Side-chain changes in a minibinder against a Halorussus Asp23/Gls24 family protein

The target, from an Asp23/Gls24 family envelope stress response protein of Halorussus, had the sequence: MRDRTNDRTADDHTDHDHTTMNALVIDATADLEVHVPRGGDGTLQDGIATVLDRNAAVDRTEVVDISGVTPTLNDLRVDASVRLRVHVEETVDDERDAVREAVADQFGVRAVSAVETDRSA

The starting design, a 72-residue minibinder, had the sequence: SSPFGWYRWFFDFFRRQFAQSGNSEFYQRFDELYQRYLEILGRPASDEETEEELMRILREINELFKELRRLR

Structure prediction before any mutation:
Amino acid sequence: MRDRTNDRTADDHTDHDHTTMNALVIDATADLEVHVPRGGDGTLQDGIATVLDRNAAVDRTEVVDISGVTPTLNDLRVDASVRLRVHVEETVDDERDAVREAVADQFGVRAVSAVETDRSA
Amino acid sequence: SSPFGWYRWFFDFFRRQFAQSGNSEFYQRFDELYQRYLEILGRPASDEETEEELMRILREINELFKELRRLR
């Protein structure tokens, strides 16, 4: 009795549960610019994954390639290719654009491009 | 921490890249840039000329890396 998404009959607290069930899980690859500290625990790749994983929509990150590292006064600007798992709203028409927007919303992430997607289910 | 922030992840990443390339000429060119960086670490941090030279060194390392990638 839950499949209908009927807001009309049960306008009580059950709406909360339906919102949780409306997320799509998408496996994606992308090219992006990310800003990371100049150093820390682990490797540069670990730092990149940490920044990307701060995003509530991103479940995990694997750094596939690093094509450039440009130092600034306070951080490193990294051009990277990443594989990540992204949670987006079920109602999106364009999965690539939804992933791009979700990932780019994270502080320190810019210039997200070349997004390729595959649904995990 | 140092006045220039050490740039530890930067230098660790590039050292590994040039060492793993199997091309000793690229590694030697990287090492020369790294030695110039070490000289800068001994200077006062507030000098604009020093900051400009540091940024040139770091940019040159990036350009060297791009050259290496084009050979692959």
């Amino acid at each position: 009795m839950r499949d209908r998404t009927n807001d009309r009959t049960a306008d009580d607290h059950t709406d909360h549960d339906h919102t949780t069930m409306n997320a799509l899980v998408i496996d994606a690859t992308a090219d992006l610019e990310v800003h990371v500290p100049r150093g820390g625990d682990g490797t540069l790749q670990d730092g990149i994954a940490t920044v990307l994983d701060r995003n509530a929509a991103v479940d995990r990150t694997e750094v596939v390639d690093i094509s450039g590292v440009t130092p600034t006064l306070n951080d490193l600007r990294v051009d990277a290719s990443v594989r990540l798992r992204v949670h987006v709203e079920e109602t999106v028409d364009d999965e690539r654009d939804a992933v791009r927007e979700a990932v780019a919303d994270q502080f320190g992430v810019r210039a997200v491009s070349a997004v390729e997607t595959d649904r995990s289910a | 921490s140092s006045p220039f922030g050490w740039y530890r992840w930067f230098f660790d990443f590039f050292r590994r890249q040039f060492a793993q390339s199997g091309n000793s000429e690229f590694y030697q060119r990287f090492d020369e840039l790294y030695q110039r960086y070490l000289e800068i670490l001994g200077r006062p941090a507030s000098d604009e000329e020093t900051e400009e030279e540091l940024m040139r060194i770091l940019r040159e390392i990036n350009e060297l890396f791009k050259e290496l990638r084009r050979l692959r």

The site comprised a glycine-rich target loop from Pro37 to Thr43, the helical Leu44, a strand from Asp65 to Pro71, and the nearby Thr72, Leu73 and Leu76. The binder's first helix presented aromatic side chains to the loop and to the target's Leu44, Ile66, Val69 and Leu76, while its third helix followed the strand. All structures were modelled rather than measured, so every effect on binding is a prediction. Each trial was compared with the current lead, initially the starting design.

In trial 1, Trp9Ala/Asn62Asp made predicted binding far weaker. The binder's Trp9 had lain against the target loop and Leu44, hydrogen bonding to the backbone of Gly40 and Gly42, while its Asn62 had bonded to the backbone of target Val69. Alanine removed the indole ring, and aspartate replaced a hydrogen-bond donor with a negative charge. The variant could not be placed reliably, and the two effects could not be separated.

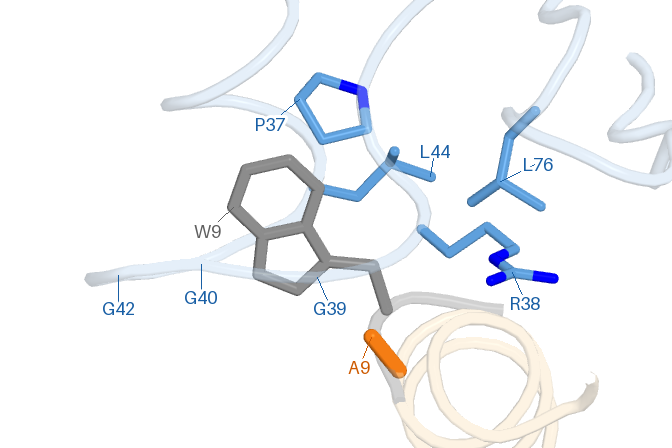
Trp9Ala, overlaid on the earlier pose near target Pro37 to Gly40 and Leu44, with the old side chain in gray, the new one in orange and target residues in blue. In every panel, a dashed line is a polar contact in that particular model; the text follows the consensus of the predictions, so the two can differ.

Trial 2, Gly5Ala/Asn62Tyr, ranked far lower than the current lead and gave no dependable binding mode. Binder Gly5 had made no consistent target contact. A bulky ring at position 62 may have disrupted the bond to target Val69, although an effect of alanine on the binder itself remained possible.

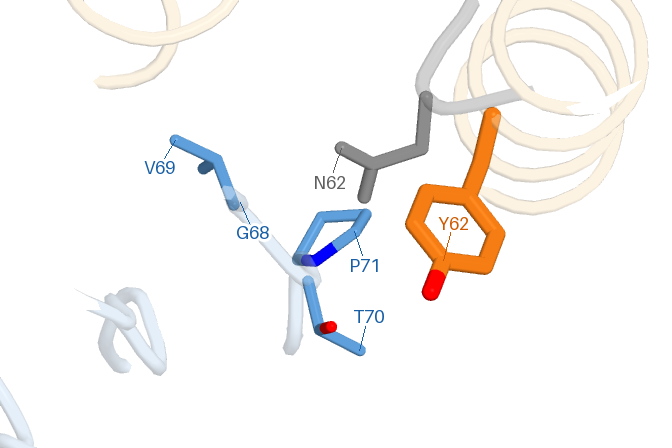
Asn62Tyr beside target Gly68, Val69, Thr70 and Pro71.

The single change Phe10Ile, in trial 3, was predicted to impair binding severely. The phenyl ring had rested on the target's Val69, Pro71 and Leu76, and without it the binder's position became uncertain. Isoleucine is also hydrophobic, so this patch probably called for the reach or flat shape of the ring.

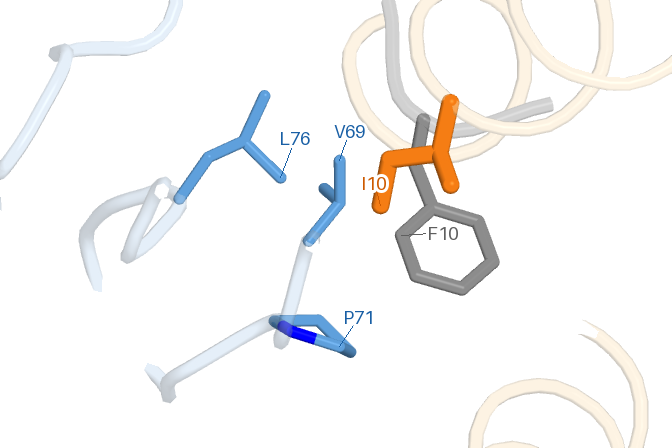
Phe10Ile with target Val69, Pro71 and Leu76.

For Phe13Met/Leu58Val in trial 4, the predicted effect was strongly negative. Binder Phe13 had spanned target Leu44, Ile66 and Val69, and binder Leu58 had touched target Pro71. A flexible chain and a shorter branched one may have covered these surfaces less well, but no trustworthy complex emerged to show it.

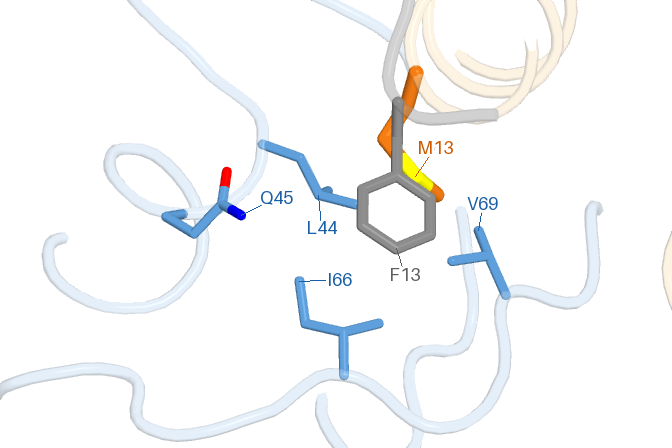
Phe13Met, superimposed on the earlier pose, with target Leu44, Gln45, Ile66 and Val69.

Trial 5 tested Phe13Thr alone, and the variant was predicted to bind far worse. It had no well-defined placement on the target. Small and partly polar, threonine presumably could not bridge target Leu44, Ile66 and Val69 as the ring had done.

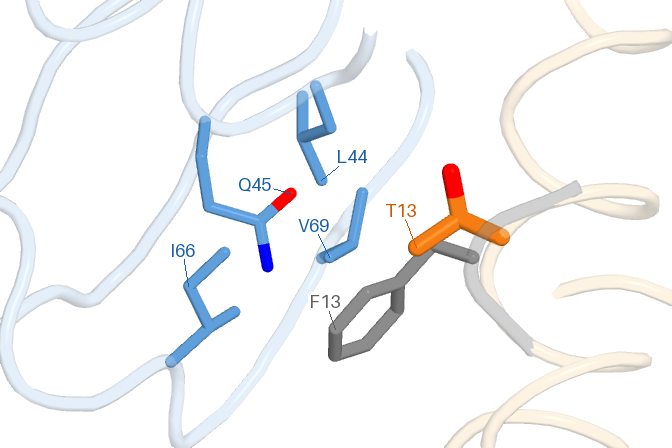
Phe13Thr, superimposed on the earlier pose, facing target Leu44, Ile66 and Val69.

With Trp9Gln in trial 6, predicted binding was much weaker, and the complex was left unresolved. Glutamine can donate hydrogen bonds, as the indole had to the target loop, but offers little nonpolar surface. Hydrogen-bonding capacity alone therefore seemed insufficient at this position.

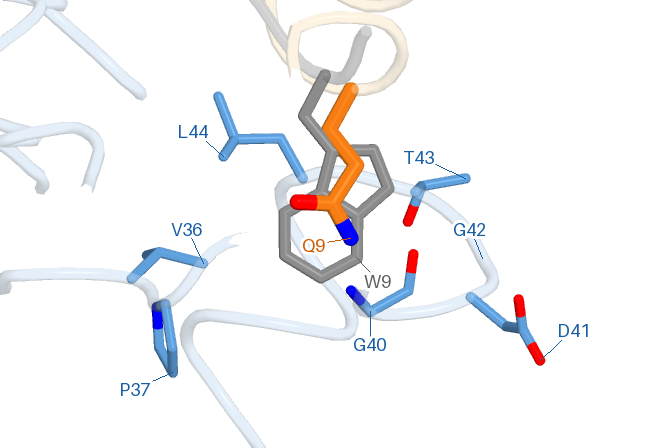
Trp9Gln among target Val36, Pro37 and Gly40 to Leu44.

Trial 7, Trp9Gln/Arg69Phe, also ranked far lower, with no reliable pose. Binder Arg69 had formed a salt bridge with target Asp65 and a hydrogen bond to the backbone of target Ile66, neither of which a phenyl ring can supply. Since Trp9Gln was already damaging alone, the cost of the second change was unknown.

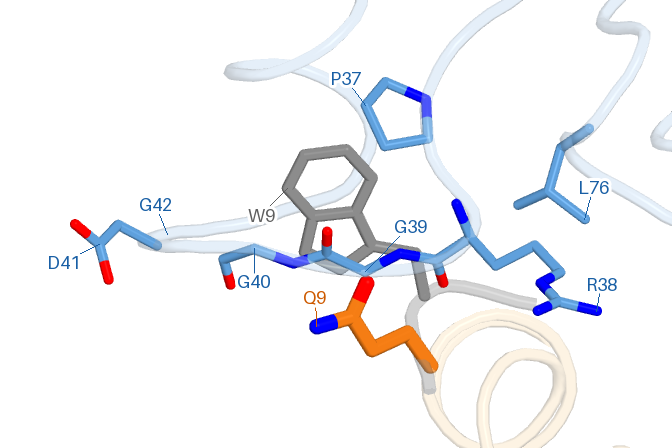
Trp9Gln, overlaid on the earlier pose, with target Pro37 to Gly42 and Leu76.

In trial 8, Trp9Ile/Leu58Met was predicted to improve binding, and the variant became the current lead. Ile9 kept contact with target Leu44 but gave up tryptophan's network with the loop, while Met58 still met target Pro71. Elsewhere, binder Trp6 gained contact with target Arg38, and binder Arg59 with target Pro71. The binder's Tyr7 left target Pro71 and Leu76, and its Arg8 lost a backbone bond to target Arg38. Hydrophobic packing at position 9 may thus have mattered more than the loop bonds, although neither change could be credited alone.

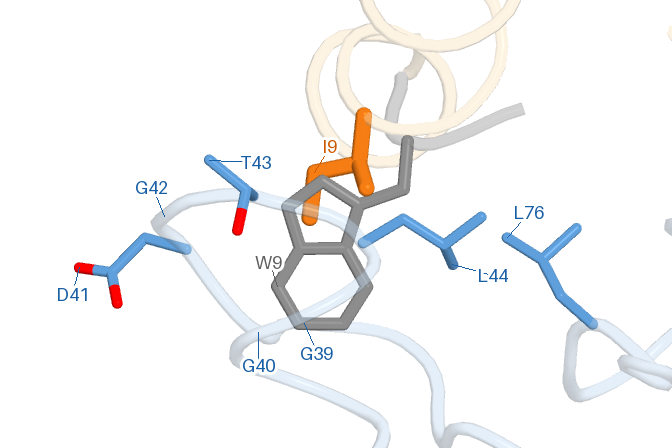
Trp9Ile with target Gly39 to Leu44 and Leu76.

Phe65Ile/Arg69Lys, in trial 9, had a strongly negative predicted effect. Phe65 had lain over target Ser67 and Gly68, and Arg69 had engaged target Asp65, Ile66 and Ser67. Neither replacement held a consistent contact, although binder Tyr7 regained target Leu76. Together, the changes appeared to release this end of the third helix from the strand, even with the charge preserved.

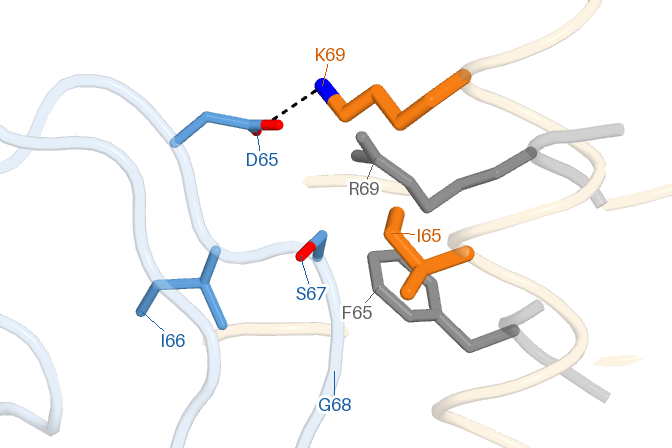
Arg69Lys and Phe65Ile alongside target Asp65 to Gly68.

Trial 10 introduced Trp6Glu, which gave stronger predicted binding and was carried forward. Where tryptophan had simply leaned against target Arg38, glutamate formed a salt bridge with it. As this was the only change, charge complementarity was the likely explanation.

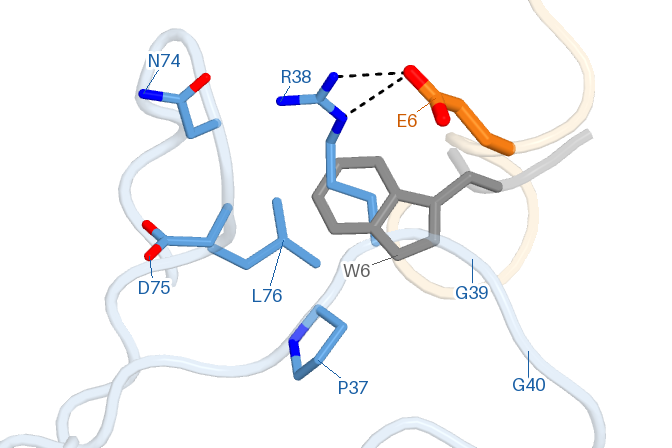
Trp6Glu near target Pro37, Arg38 and Asn74 to Leu76.

The variant in trial 11, Phe10Ile/Phe13Leu/Met58Ile/Phe65Thr, was predicted to bind far worse. Ile10 retained only target Val69 and Leu13 only target Ile66, while Ile58 and Thr65 still touched target Pro71 and Ser67, respectively. The binder shifted, gaining contacts that included a bond from its Gln17 to the backbone of target Ile66, but losing packing by its Met55, Arg59 and Asn62. Removing three rings probably left the hydrophobic surface poorly covered.

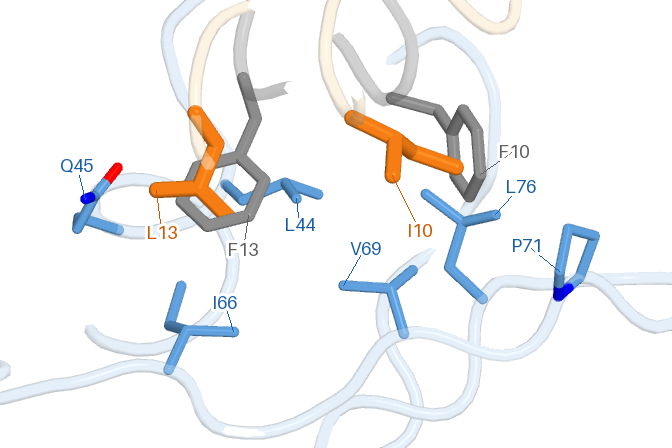
Phe13Leu and Phe10Ile with target Leu44, Ile66, Val69, Pro71 and Leu76.

Trial 12 combined Glu6Met/Tyr7Phe/Phe13Trp/Phe65Leu and ranked far lower. The changes removed the charge and the hydroxyl with which binder Glu6 and Tyr7 could engage target Arg38, enlarged the ring facing target Leu44, and took away the ring over target Ser67. With no credible arrangement of the complex, the loss could not be assigned to any one of them.

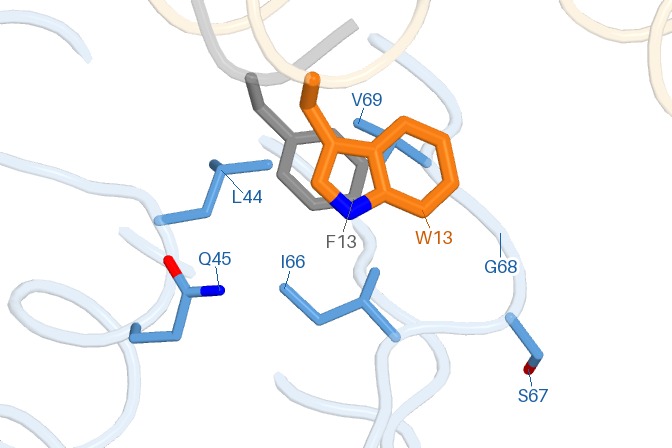
Phe13Trp with target Leu44, Gln45 and Ile66 to Val69.

In trial 13, Glu6His/Tyr7Ile was predicted to impair binding greatly. His6 touched target Arg38, Asp75 and Leu76 and bonded to the backbone of target Thr72 and Leu73, but the salt bridge was gone. Ile7 lost tyrosine's hydrogen bond and packing with Arg38. The broader contacts of histidine apparently did not compensate for the interactions surrendered at that arginine.

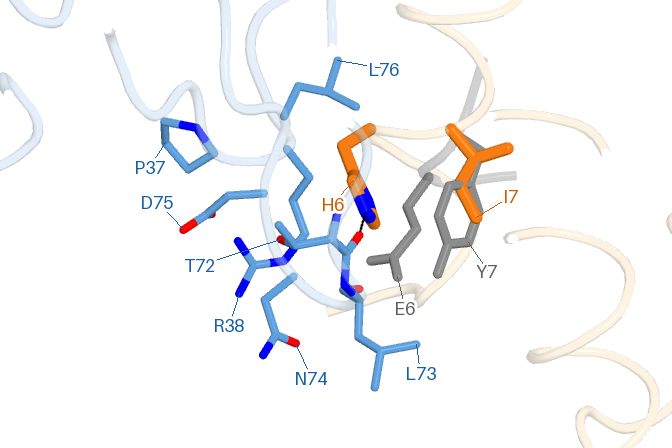
Glu6His and Tyr7Ile, with the old binder overlaid on the new pose, near target Arg38 and Thr72 to Leu76.

Trial 14, Phe4Ile/Gln20Arg/Glu60Arg/Arg72Gln, ranked higher and became the current lead. None of these binder positions made a persistent target contact before or after. Binder Tyr7 gained a hydrogen bond to the backbone of target Thr72, which suggested an indirect effect, but the contacts did not otherwise explain the result.

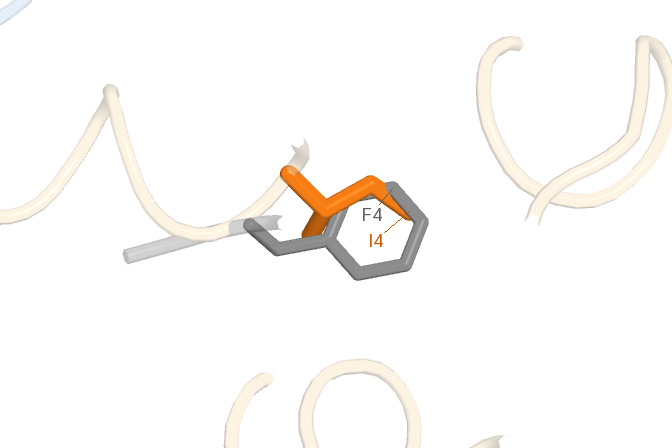
Phe4Ile, with no target residue near enough to be drawn.

With Ile9Arg in trial 15, predicted binding was weaker. In the current lead, Ile9 sat against target Arg38, Leu44 and Leu76. Arginine kept Leu44, touched target Gly40 and Thr43, and bonded to the loop backbone at Pro37, Gly39, Asp41 and Thr43. Meanwhile, binder Glu6 lost its packing against target Arg38, and binder Tyr7 its bond to target Thr72. A nonpolar side chain again seemed more useful here than polar links to the loop.

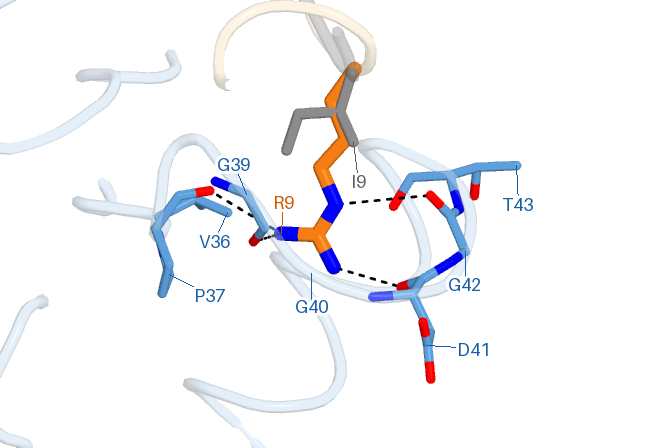
Ile9Arg among target Val36, Pro37 and Gly39 to Thr43.

For Phe13Tyr/Arg16Tyr/Arg59Lys/Arg69Lys in trial 16, the predicted effect was negative. Tyr13 preserved the ring's contacts and added target Gln45, while Tyr16 lost a marginal approach to target Thr43 and Gln45. Both lysines maintained the arginines' interactions, including the salt bridge from position 69 to target Asp65. The contacts offered little explanation, although a hydroxyl at position 13 may have been unfavorable beside a hydrophobic patch.

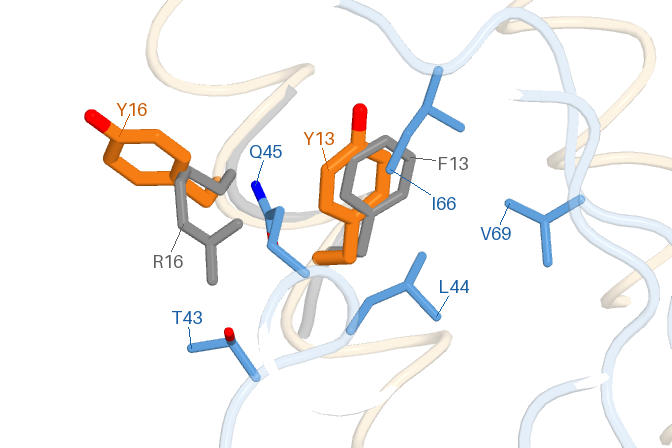
Phe13Tyr and Arg16Tyr with target Thr43 to Gln45, Ile66 and Val69.

Trial 17, Ser2Pro/Ile9His/Arg59Gln/Phe65Asn, yielded a variant predicted to bind worse. Position 2 stayed off the interface, while His9 bonded to the backbone of target Arg38 and Gly39 but left target Leu76. Gln59 and Asn65 no longer held target Pro71 and Ser67, and the unchanged binder Arg69 lost its salt bridge and backbone bond. Despite new contacts from binder Tyr7, Arg8 and Phe10, a looser third helix was a plausible cause.

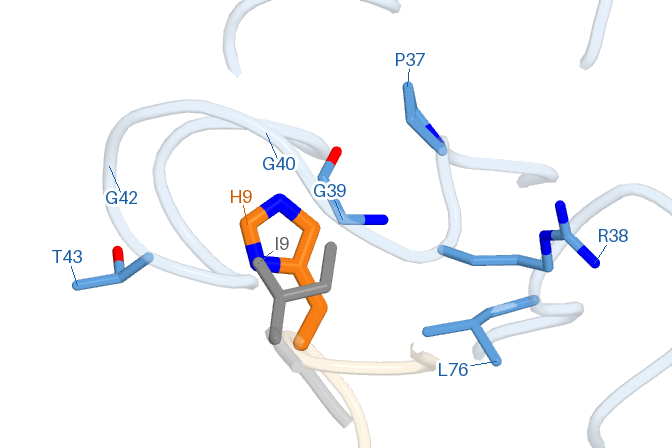
Ile9His with target Pro37 to Gly40, Thr43 and Leu76.

In trial 18, Arg59Leu/Phe65Tyr left predicted binding essentially unchanged, and the current lead was retained. Leu59 met target Pro71 as arginine had, suggesting that this contact did not need a charge. Tyr65 stayed against target Ser67 and added a hydrogen bond to the backbone of target Ile66, with no net benefit for the pair.

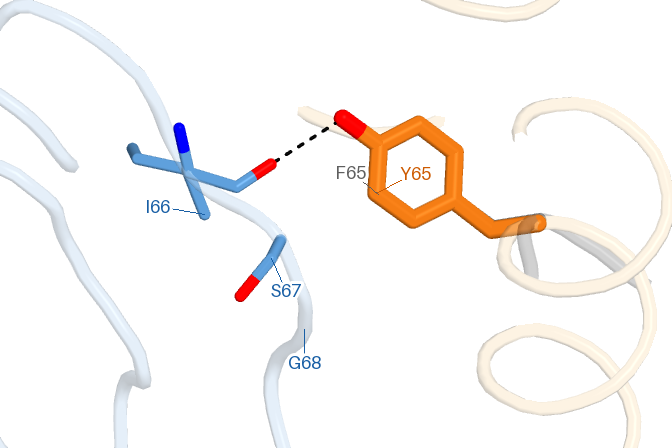
Phe65Tyr beside target Ile66, Ser67 and Gly68.

The best design overall was that of trial 14, which carried Phe4Ile/Trp6Glu/Trp9Ile/Gln20Arg/Leu58Met/Glu60Arg/Arg72Gln. It ranked far higher than the starting design, and its interface was predicted with confidence.

Its sequence was: SSPIGEYRIFFDFFRRQFARSGNSEFYQRFDELYQRYLEILGRPASDEETEEELMRIMRRINELFKELRRLQ

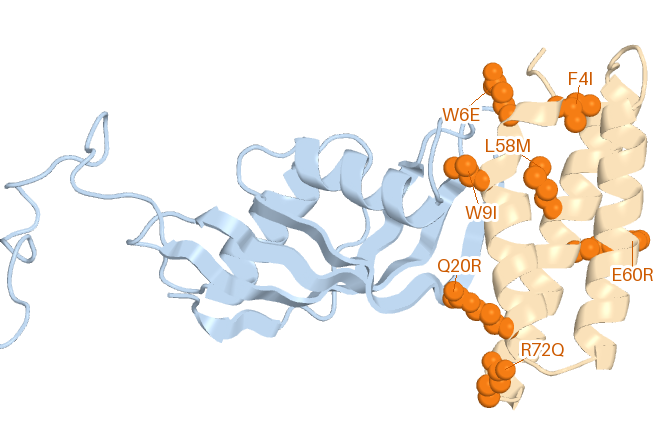
The final complex, with the target in pale blue, the binder in pale orange and side chains that differ from the start as orange spheres.

Taken together, the predictions favored a hydrophobic center on the binder's first helix: phenylalanine at position 10 against target Val69 and Leu76, phenylalanine at 13 across target Leu44, Ile66 and Val69, and a substantial nonpolar residue such as isoleucine at 9. Beside this center, they favored glutamate at 6 to pair with target Arg38, accompanied by tyrosine at 7. Along the third helix, where the evidence came only from combined changes, the preferred design placed Met55, Met58 and Arg59 around target Pro71, Asn62 at the backbone of target Val69, an aromatic ring at 65 over target Ser67, and Arg69 opposite target Asp65. The predictions argued against smaller side chains at 10 and 13, polar or charged ones at 9, and combinations that sacrificed the interactions with target Arg38 or the strand, even when these brought new hydrogen bonds elsewhere.